# Side-chain replacements in an antibody against TusC

The surface this antibody Fv covers on TusC, a subunit of a bacterial sulfurtransferase complex, spans helices, strands and the loops between them. It mixes hydrophobic side chains with charged ones and exposed backbone.

Target sequence: MHKKFLFVLRKPPFNGVSMQETLDSVLTIAAFDQAVSLLLLDDGVFQLKNGQQPDRFGMKDTAAVFGALEIYDIHDIRVEVESLQERGLKPRDLCLPVREIYRKDVAGYMKEFDVVLAG

Starting antibody: VH: EVQLVQSGAEVKKPGSSVKVSCKASGGTFSDYATSWVRQAPGQGLEWMGAIFLLHDNINYAQKFQGRVTITADESTSTAYMELSSLRSEDTAVYYCARVNINKAEFDYWGQGTLVTVSS VL: NFMLTQPHSVSESPGKTVTISCTRSSGSIGNSFIQWYQQRPGSAPTTVIYENKKRPSGVPDRFSGSIDSSSNSASLTISGLKTEDEADYYCQSLLYFSFISIFGGGTKLTVL

The predicted pose of the binder on its target:
């Protein structure tokens, strides 16, 4: 059965938890040949911030994240614009290209999925 | 308004190289990827490679690996595609296109550059 | 990576409906965002459909896109066919994070 899953990330990375560990949790579902999308809300926007630091460290982490995403055919990552703005961030401050979504559209977007999970 | 302007047509001998430029106006150049696509006479679209400076992301189609080099100069908002060891089969119109990250589409295309390789 | 296969040509009369298929060779079409481009002779391609079924501003609503998971394919449907629709049509999938692009072989649409 092919279902559409949305993982909603609202929390920053835990101390000692990388974006890769967050993706490993997500990829467990994807391993069952399900369509998986990610949505970054609130502090969840920091999950993809460049290296969790202002330097260019995220460039190397980006290659590892690309590999995992491509293996599981995950191509749909969206970030709430208002969540970025409230934190002084722009989409270009993230280590991956992401799609923008406005807060007013988030509830409708979530309804397009068969399963919505907290990440 | 976004516009991509390419360098003019070129006639080349087999074994030589060609470097096509693509100057973008509008937007912040490093916020967008630039893709290169060619089309031989009477043939379909053939992707060659792309560059996204923000993430230091350069990828080439396997067919052109080793012969194509894609670069960009952020200060002039110009992307370049260089194809070496030219053969008559490389006669084609070469296009640059901007990748719209939010729509996952090539939303603006250059006018095309005809490269003719003749003996 | 995978291939996208299109019929080489299709034809139909003005006022009728034509459908152009785009079949993905491996992996699920449901995991793809499929774009469709129209190309007239001597011109660069232009987008008629992005993200499977969305139309850019200025593209008539008689152009529609769809996905069929059972055949692992995308389709471009043009209703109320006009002579000006005569063009080559390409489907495309973008590997979003690498920007690797996969084009179908193209379909020549003839309007008779």
């Amino acid at each position: 059965m092919h279902k559409k899953f949305l993982f909603v990330l609202r929390k920053p990375p835990f101390n000692g938890v990388s974006m890769q560990e967050t993706l490993d949790s997500v990829l467990t579902i994807a391993a069952f040949d399900q369509a998986v999308s990610l949505l970054l809300l609130d502090d969840g926007v920091f999950q993809l911030k460049n290296g969790q630091q202002p330097d260019r460290f995220g460039m190397k982490d980006t290659a590892a994240v690309f590999g995992a995403l491509e293996i599981y055919d995950i191509h749909d990552i969206r970030v709430e614009v208002e969540s970025l703005q409230e934190r002084g961030l722009k989409p270009r401050d993230l280590c991956l290209p992401v799609r923008e979504i406005y807060r007013k559209d988030v509830a409708g977007y979530m309804k397009e999925f068969d399963v919505v999970l907290a990440g | 308004e976004v516009q991509l302007v390419q360098s003019g047509a070129e006639v080349k001998k087999p074994g030589s190289s060609v470097k096509v430029s693509c100057k973008a106006s509008g937007g912040t150049f490093s916020d967008y990827a630039t893709s290169w696509v060619r089309q031989a006479p009477g043939q379909g679209l053939e992707w060659m490679g792309a560059i996204f400076l923000l993430h230091d992301n350069i990828n080439y189609a396997q067919k052109f690996q080793g012969r194509v080099t894609i670069t960009a100069d952020e200060s002039t908002s110009t992307a370049y595609m260089e194809l070496s060891s030219l053969r008559s089969e490389d006669t084609a119109v070469y296009y640059c296109a901007r990748v719209n990250i939010n729509k996952a589409e090539f939303d603006y295309w250059g006018q095309g550059t005809l490269v003719t390789v003749s003996s | 990576n995978f291939m996208l296969t299109q019929p080489h040509s299709v034809s139909e009369s003005p006022g009728k409906t034509v459908t152009i298929s785009c079949t993905r060779s491996s992996g699920s079409i449901g995991n793809s965002f499929i774009q469709w481009y129209q190309q007239r002779p001597g011109s660069a391609p232009t987008t008629v459909i992005y993200e499977n079924k969305k139309r850019p501003s200025g593209v008539p609503d008689r152009f529609s896109g769809s996905i069929d998971s059972s055949s692992n394919s995308a389709s471009l449907t043009i209703s109320g066919l006009k002579t000006e629709d005569e063009a080559d049509y390409y489907c495309q999938s973008l590997l979003y994070f690498s920007f690797i692009s996969i084009f179908g072989g193209g379909t020549k649409l003839t309007v008779l």

Numbering runs sequentially along each chain, without an antibody numbering scheme. Every structure and effect here is computed, and none is confirmed by experiment. Each trial makes a replacement in the template, the best design so far.

## Light-chain S to N at position 28

Does this replacement leave the target bound more firmly? Yes, the predicted grip is firmer, and N28 joins the template.

Serine only grazes the target's H2 and D73, whereas asparagine rests against H2 and hydrogen-bonds to it. The amide's extra reach may help in this setting.

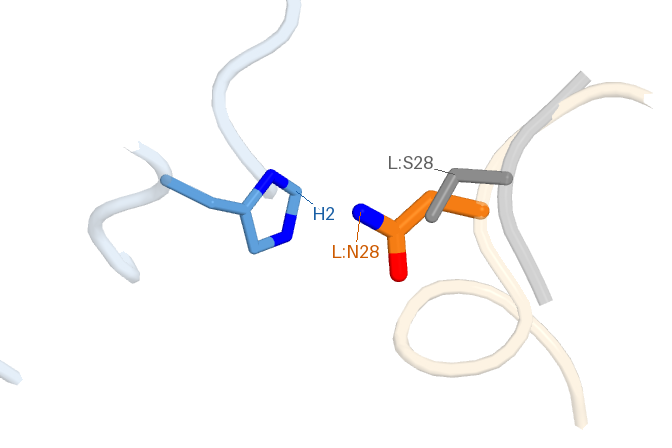
Light-chain S to N at position 28 beside target H2, with the old side chain gray, the new one orange and the target blue. Dashes in these pictures mark polar contacts in a single prediction; the discussion ignores those that don't recur across predictions.

## Light-chain S to Y at position 98

Is tyrosine here likely to hurt the interaction? Yes, predicted binding suffers badly, so S98 stays.

Serine hydrogen-bonds to the target's E70. The tyrosine variant cannot be placed reliably, so its contacts are unknown, but a bulky ring may not fit where the small hydroxyl does.

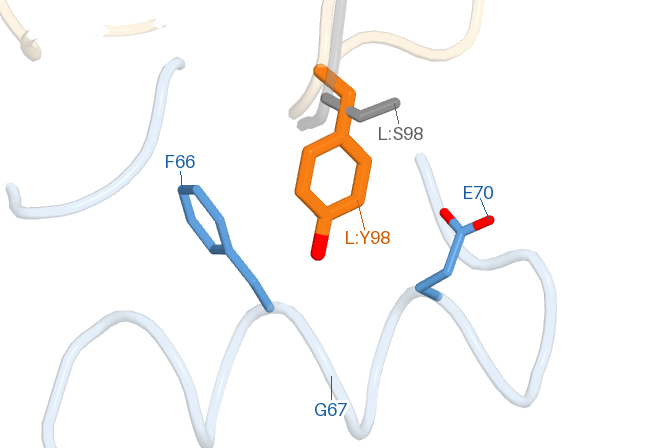
Light-chain S to Y at position 98, with target F66, G67 and E70.

## Light-chain N to Y at position 31

Does this replacement improve complementarity? No, modelled binding worsens greatly, and the template keeps N31.

Asparagine lies against the target's A35 and D73 and hydrogen-bonds to D73. With tyrosine, no dependable arrangement emerges, perhaps because the site needs a compact polar group.

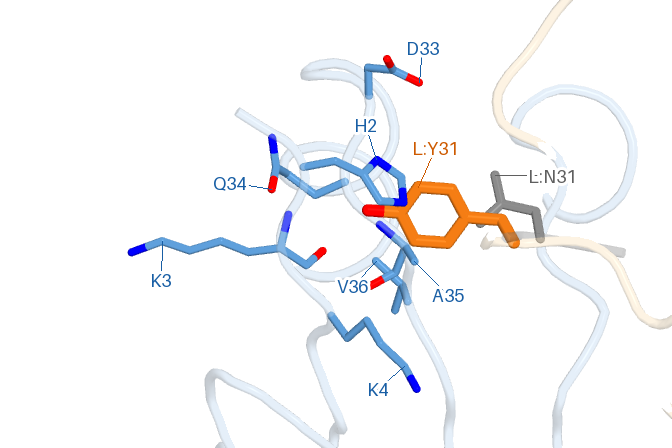
Light-chain N to Y at position 31, overlaid on the template's pose, with target H2, D33, Q34 and A35.

## Heavy-chain H to L at position 55

What does leucine here do to affinity? Predicted affinity falls sharply, so H55 remains.

Histidine hydrogen-bonds to the backbone of target L94 and sits against C95, L96 and P97. The variant's position is uncertain, but leucine's side chain cannot make that bond, a plausible reason for the loss.

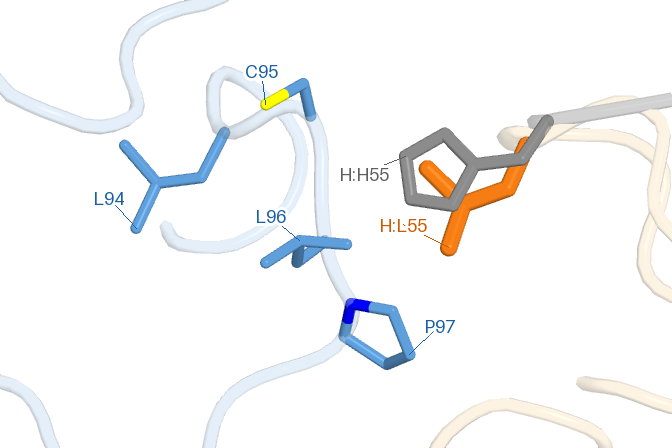
Heavy-chain H to L at position 55, overlaid on the template's pose, with target L94 through P97.

## Light-chain Y to S at position 96

Is this variant predicted to strengthen or weaken binding? It is predicted to strengthen it greatly, and S96 is carried forward.

Tyrosine spreads over the target's H75, P97, V98 and R99, hydrogen-bonding to the V98 backbone. Serine touches just H75 and bonds to its backbone. Elsewhere, light-chain K54 no longer sits close to the similarly charged target R78. The smaller residue may let the loop settle better, despite touching less of the target.

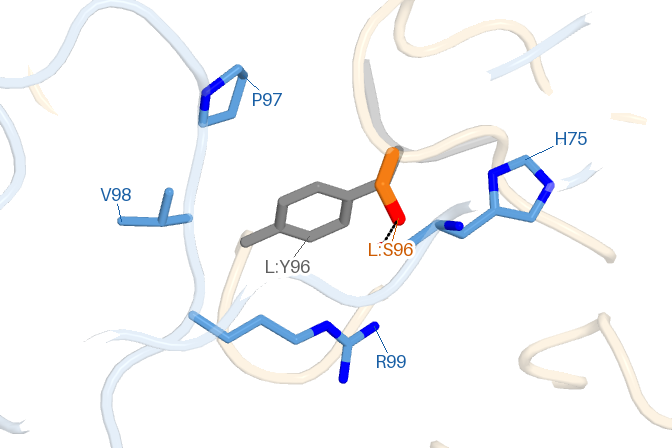
Light-chain Y to S at position 96, with target H75, P97, V98 and R99.

## Light-chain S to L at position 96

Should leucine be avoided here? Yes, computed binding drops steeply, and serine stays.

Leucine lacks a hydroxyl to offer the backbone of target H75, and the variant has no trustworthy placement. Since serine outperforms both tyrosine and leucine, this position seems to prefer something small and polar.

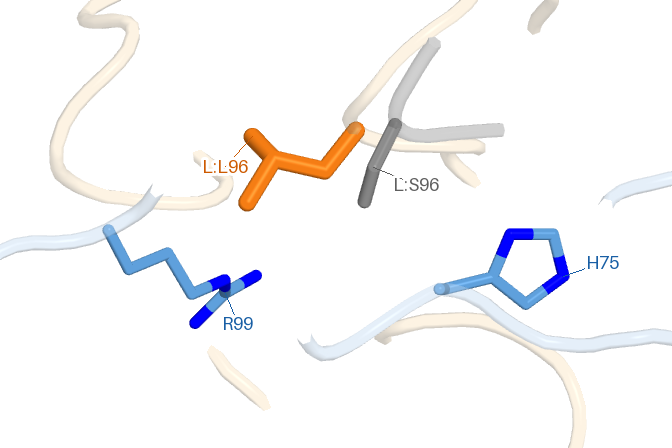
Light-chain S to L at position 96, overlaid on the template's pose, with target H75 and R99.

## Heavy-chain H to L at position 55, with light-chain S96

Does this replacement hold the target more firmly than the current template does? No, the predicted hold is far weaker, and H55 is kept.

Histidine still bonds to the target's L94 backbone and contacts C95 through P97, while leucine again yields no reliable complex. The same result in both backgrounds suggests that hydrophobic bulk cannot stand in for this polar ring.

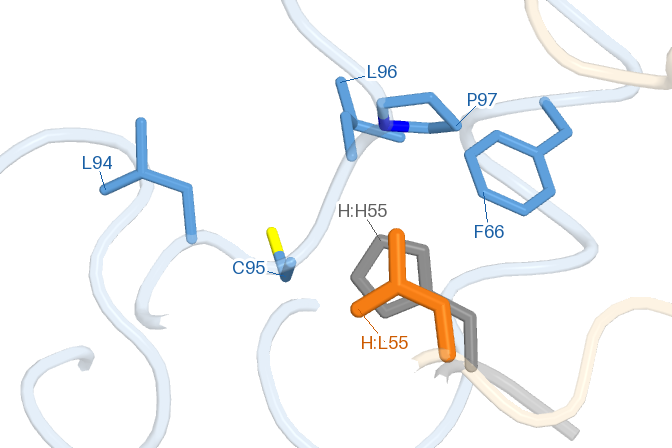
Heavy-chain H to L at position 55, overlaid on the template's pose, with target F66 and L94 through P97.

## Light-chain N to D at position 31

Is aspartate likely to harm the interaction? Yes, the predicted harm is large, so N31 stays.

Aspartate has nearly asparagine's shape, but it trades a hydrogen bond to target D73 for a negative charge beside that acid. Light-chain R24 also loses its salt bridge to D73, and light-chain N28 loses target H2. Target R78 gains a salt bridge with light-chain E51, but also has light-chain K54 nearby again. Repulsion from D73 probably drives the loss.

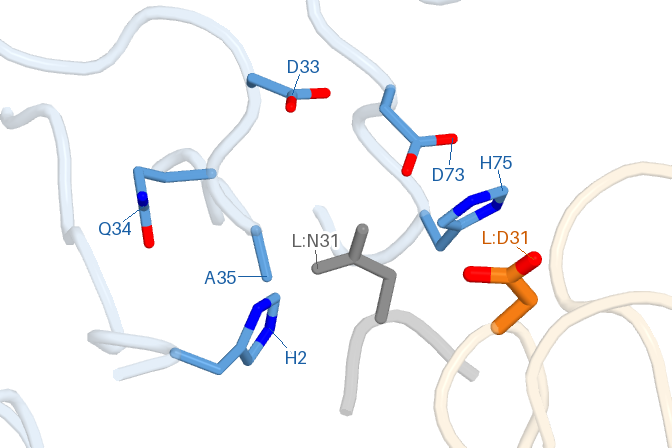
Light-chain N to D at position 31, with target H2, A35 and D73.

## Light-chain F to Y at position 97

Does tyrosine improve the fit at the interface? No, modelled binding is much worse, and F97 remains.

Phenylalanine nestles among the target's L69, E70, H75, I77 and P97, and its backbone hydrogen-bonds to E70. Tyrosine picks up target L96 but loses I77, P97 and that bond. Its hydroxyl may be unwelcome in this largely hydrophobic patch, and a new bond from light-chain N28 to the target's D33 backbone does not compensate.

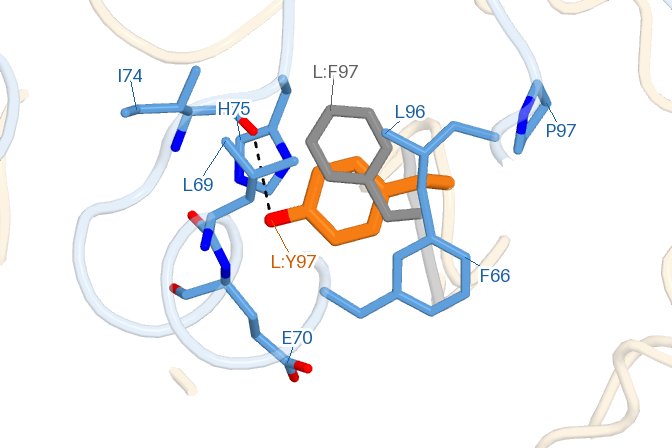
Light-chain F to Y at position 97, with target L69, E70, H75, L96 and P97.

## Heavy-chain S to G at position 30

How does glycine here affect affinity? It has no discernible predicted effect, and the template is unchanged.

Serine hydrogen-bonds to the target's R92, while glycine makes no lasting contact. That bond apparently contributes little, perhaps because water can serve as well.

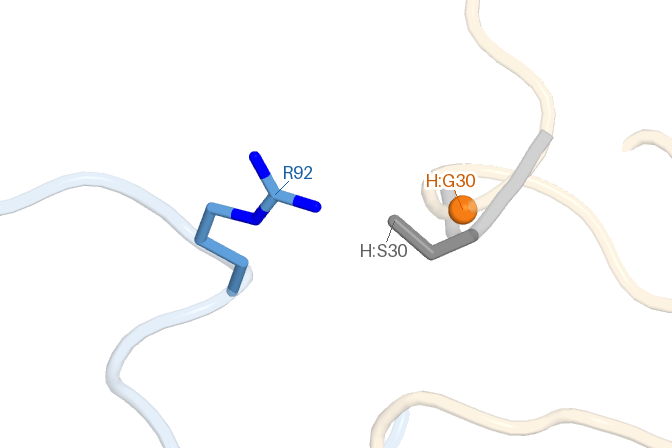
Heavy-chain S to G at position 30, with target R92.

## Light-chain F to R at position 97

Is arginine expected to strengthen or weaken binding? It is expected to weaken it greatly, so F97 stays.

Arginine forms a salt bridge with target E70 but gives up phenylalanine's packing, and light-chain S96 no longer rests against target H75. Light-chain N28 and N31 gain bonds to the target's backbone, yet these polar gains seem a poor exchange for covering the hydrophobic patch.

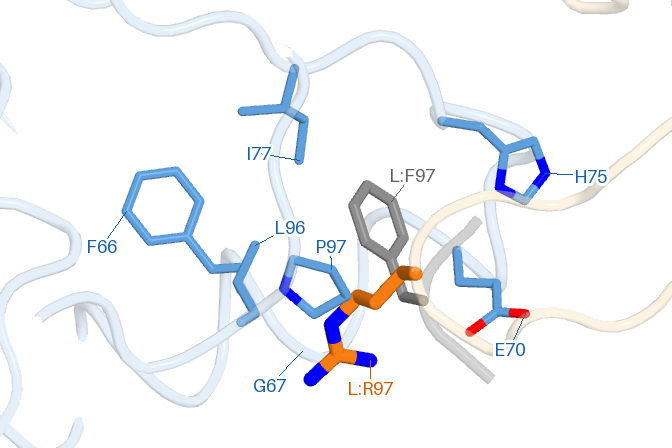
Light-chain F to R at position 97, with target E70, H75, I77 and P97.

## Light-chain S to I at position 32

Should this replacement be avoided? No, it boosts predicted binding, and I32 enters the template.

Serine has no persistent contact, and isoleucine only brushes the target's D73 and H75. Nearby, light-chain N31 exchanges its bond to target D73 for bonds to H2 and the A35 backbone. Light-chain N28 loses its bond to H2, and light-chain K54 approaches target R78. These mixed changes do not clearly explain the gain, though the loop may sit differently.

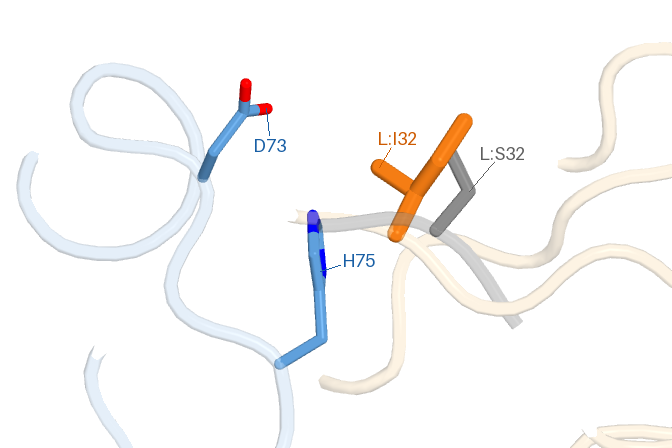
Light-chain S to I at position 32, with target D73 and H75.

## Light-chain N to S at position 28

Does returning to serine leave the target more firmly bound? No, it is predicted to be held about as firmly, so N28 stays.

Asparagine now only leans on target H2. Serine hydrogen-bonds to it, while light-chain L95 loses contact with target E70. Asparagine's earlier advantage therefore seems to depend on its surroundings.

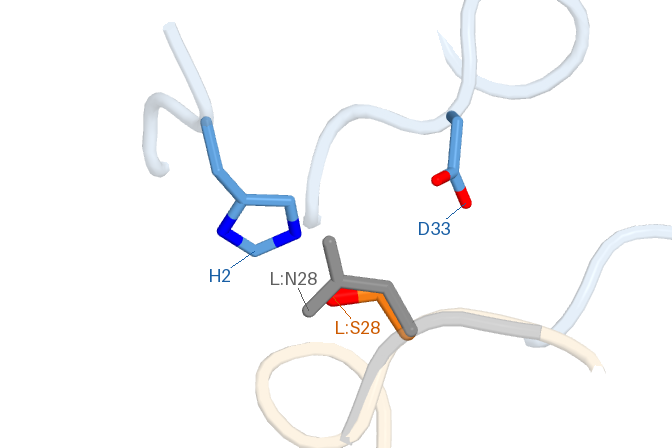
Light-chain N to S at position 28, with target H2 and D33.

## Light-chain F to N at position 97

Is asparagine here likely to hurt the interaction? Yes, predicted binding declines, and the template keeps F97.

Phenylalanine now contacts the target's F66, L69, H75, I77 and P97. Asparagine retains only F66 and adds a bond to the I74 backbone. Hydrogen bonds appear elsewhere too, but light-chain L95 and S96 lose packing. Again, polar contacts appear unable to replace the nonpolar ring.

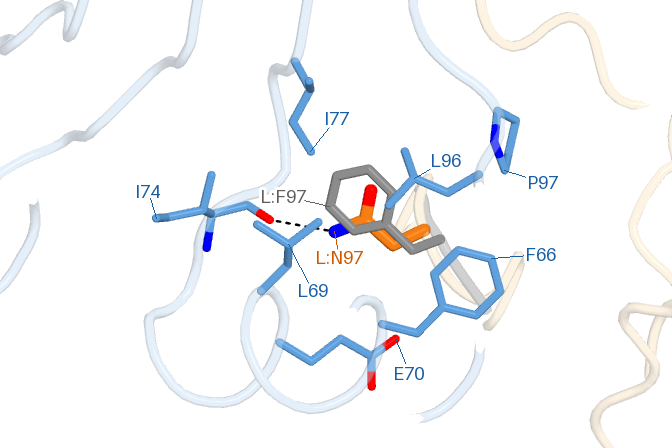
Light-chain F to N at position 97, with target F66, L69, I74, I77 and P97.

## What the predictions favor

The best design ranks far above the start. It carries light-chain S to N at position 28, S to I at position 32 and Y to S at position 96.

Final antibody: VH: EVQLVQSGAEVKKPGSSVKVSCKASGGTFSDYATSWVRQAPGQGLEWMGAIFLLHDNINYAQKFQGRVTITADESTSTAYMELSSLRSEDTAVYYCARVNINKAEFDYWGQGTLVTVSS VL: NFMLTQPHSVSESPGKTVTISCTRSSGNIGNIFIQWYQQRPGSAPTTVIYENKKRPSGVPDRFSGSIDSSSNSASLTISGLKTEDEADYYCQSLLSFSFISIFGGGTKLTVL

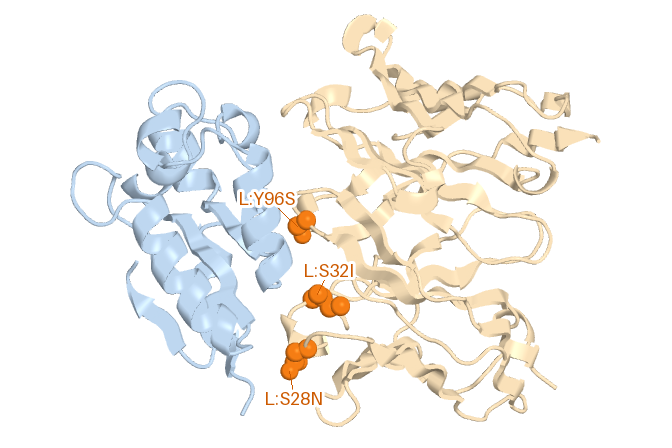
The final complex, with the target pale blue, the binder pale orange and side chains that differ from the start as orange spheres.

In the light chain, the predictions favor phenylalanine at 97 against the target's F66, L69, I77 and P97, flanked by small hydrogen-bonding serines at 96 and 98. They also favor a neutral amide at 31 and isoleucine at 32, in which setting 28 accepts asparagine or serine.

In the heavy chain, they favor histidine at 55 against the target's L94 backbone, while 30 tolerates glycine. Salt bridges round out the modelled interface, though no trial replaces them: heavy-chain D31 with target R92, light-chain R24 with target D73, and light-chain E51 with target R78 and R99.

The predictions argue against bulk at light-chain 31, 96 and 98, negative charge at light-chain 31, polar or charged groups at light-chain 97, and leucine at heavy-chain 55.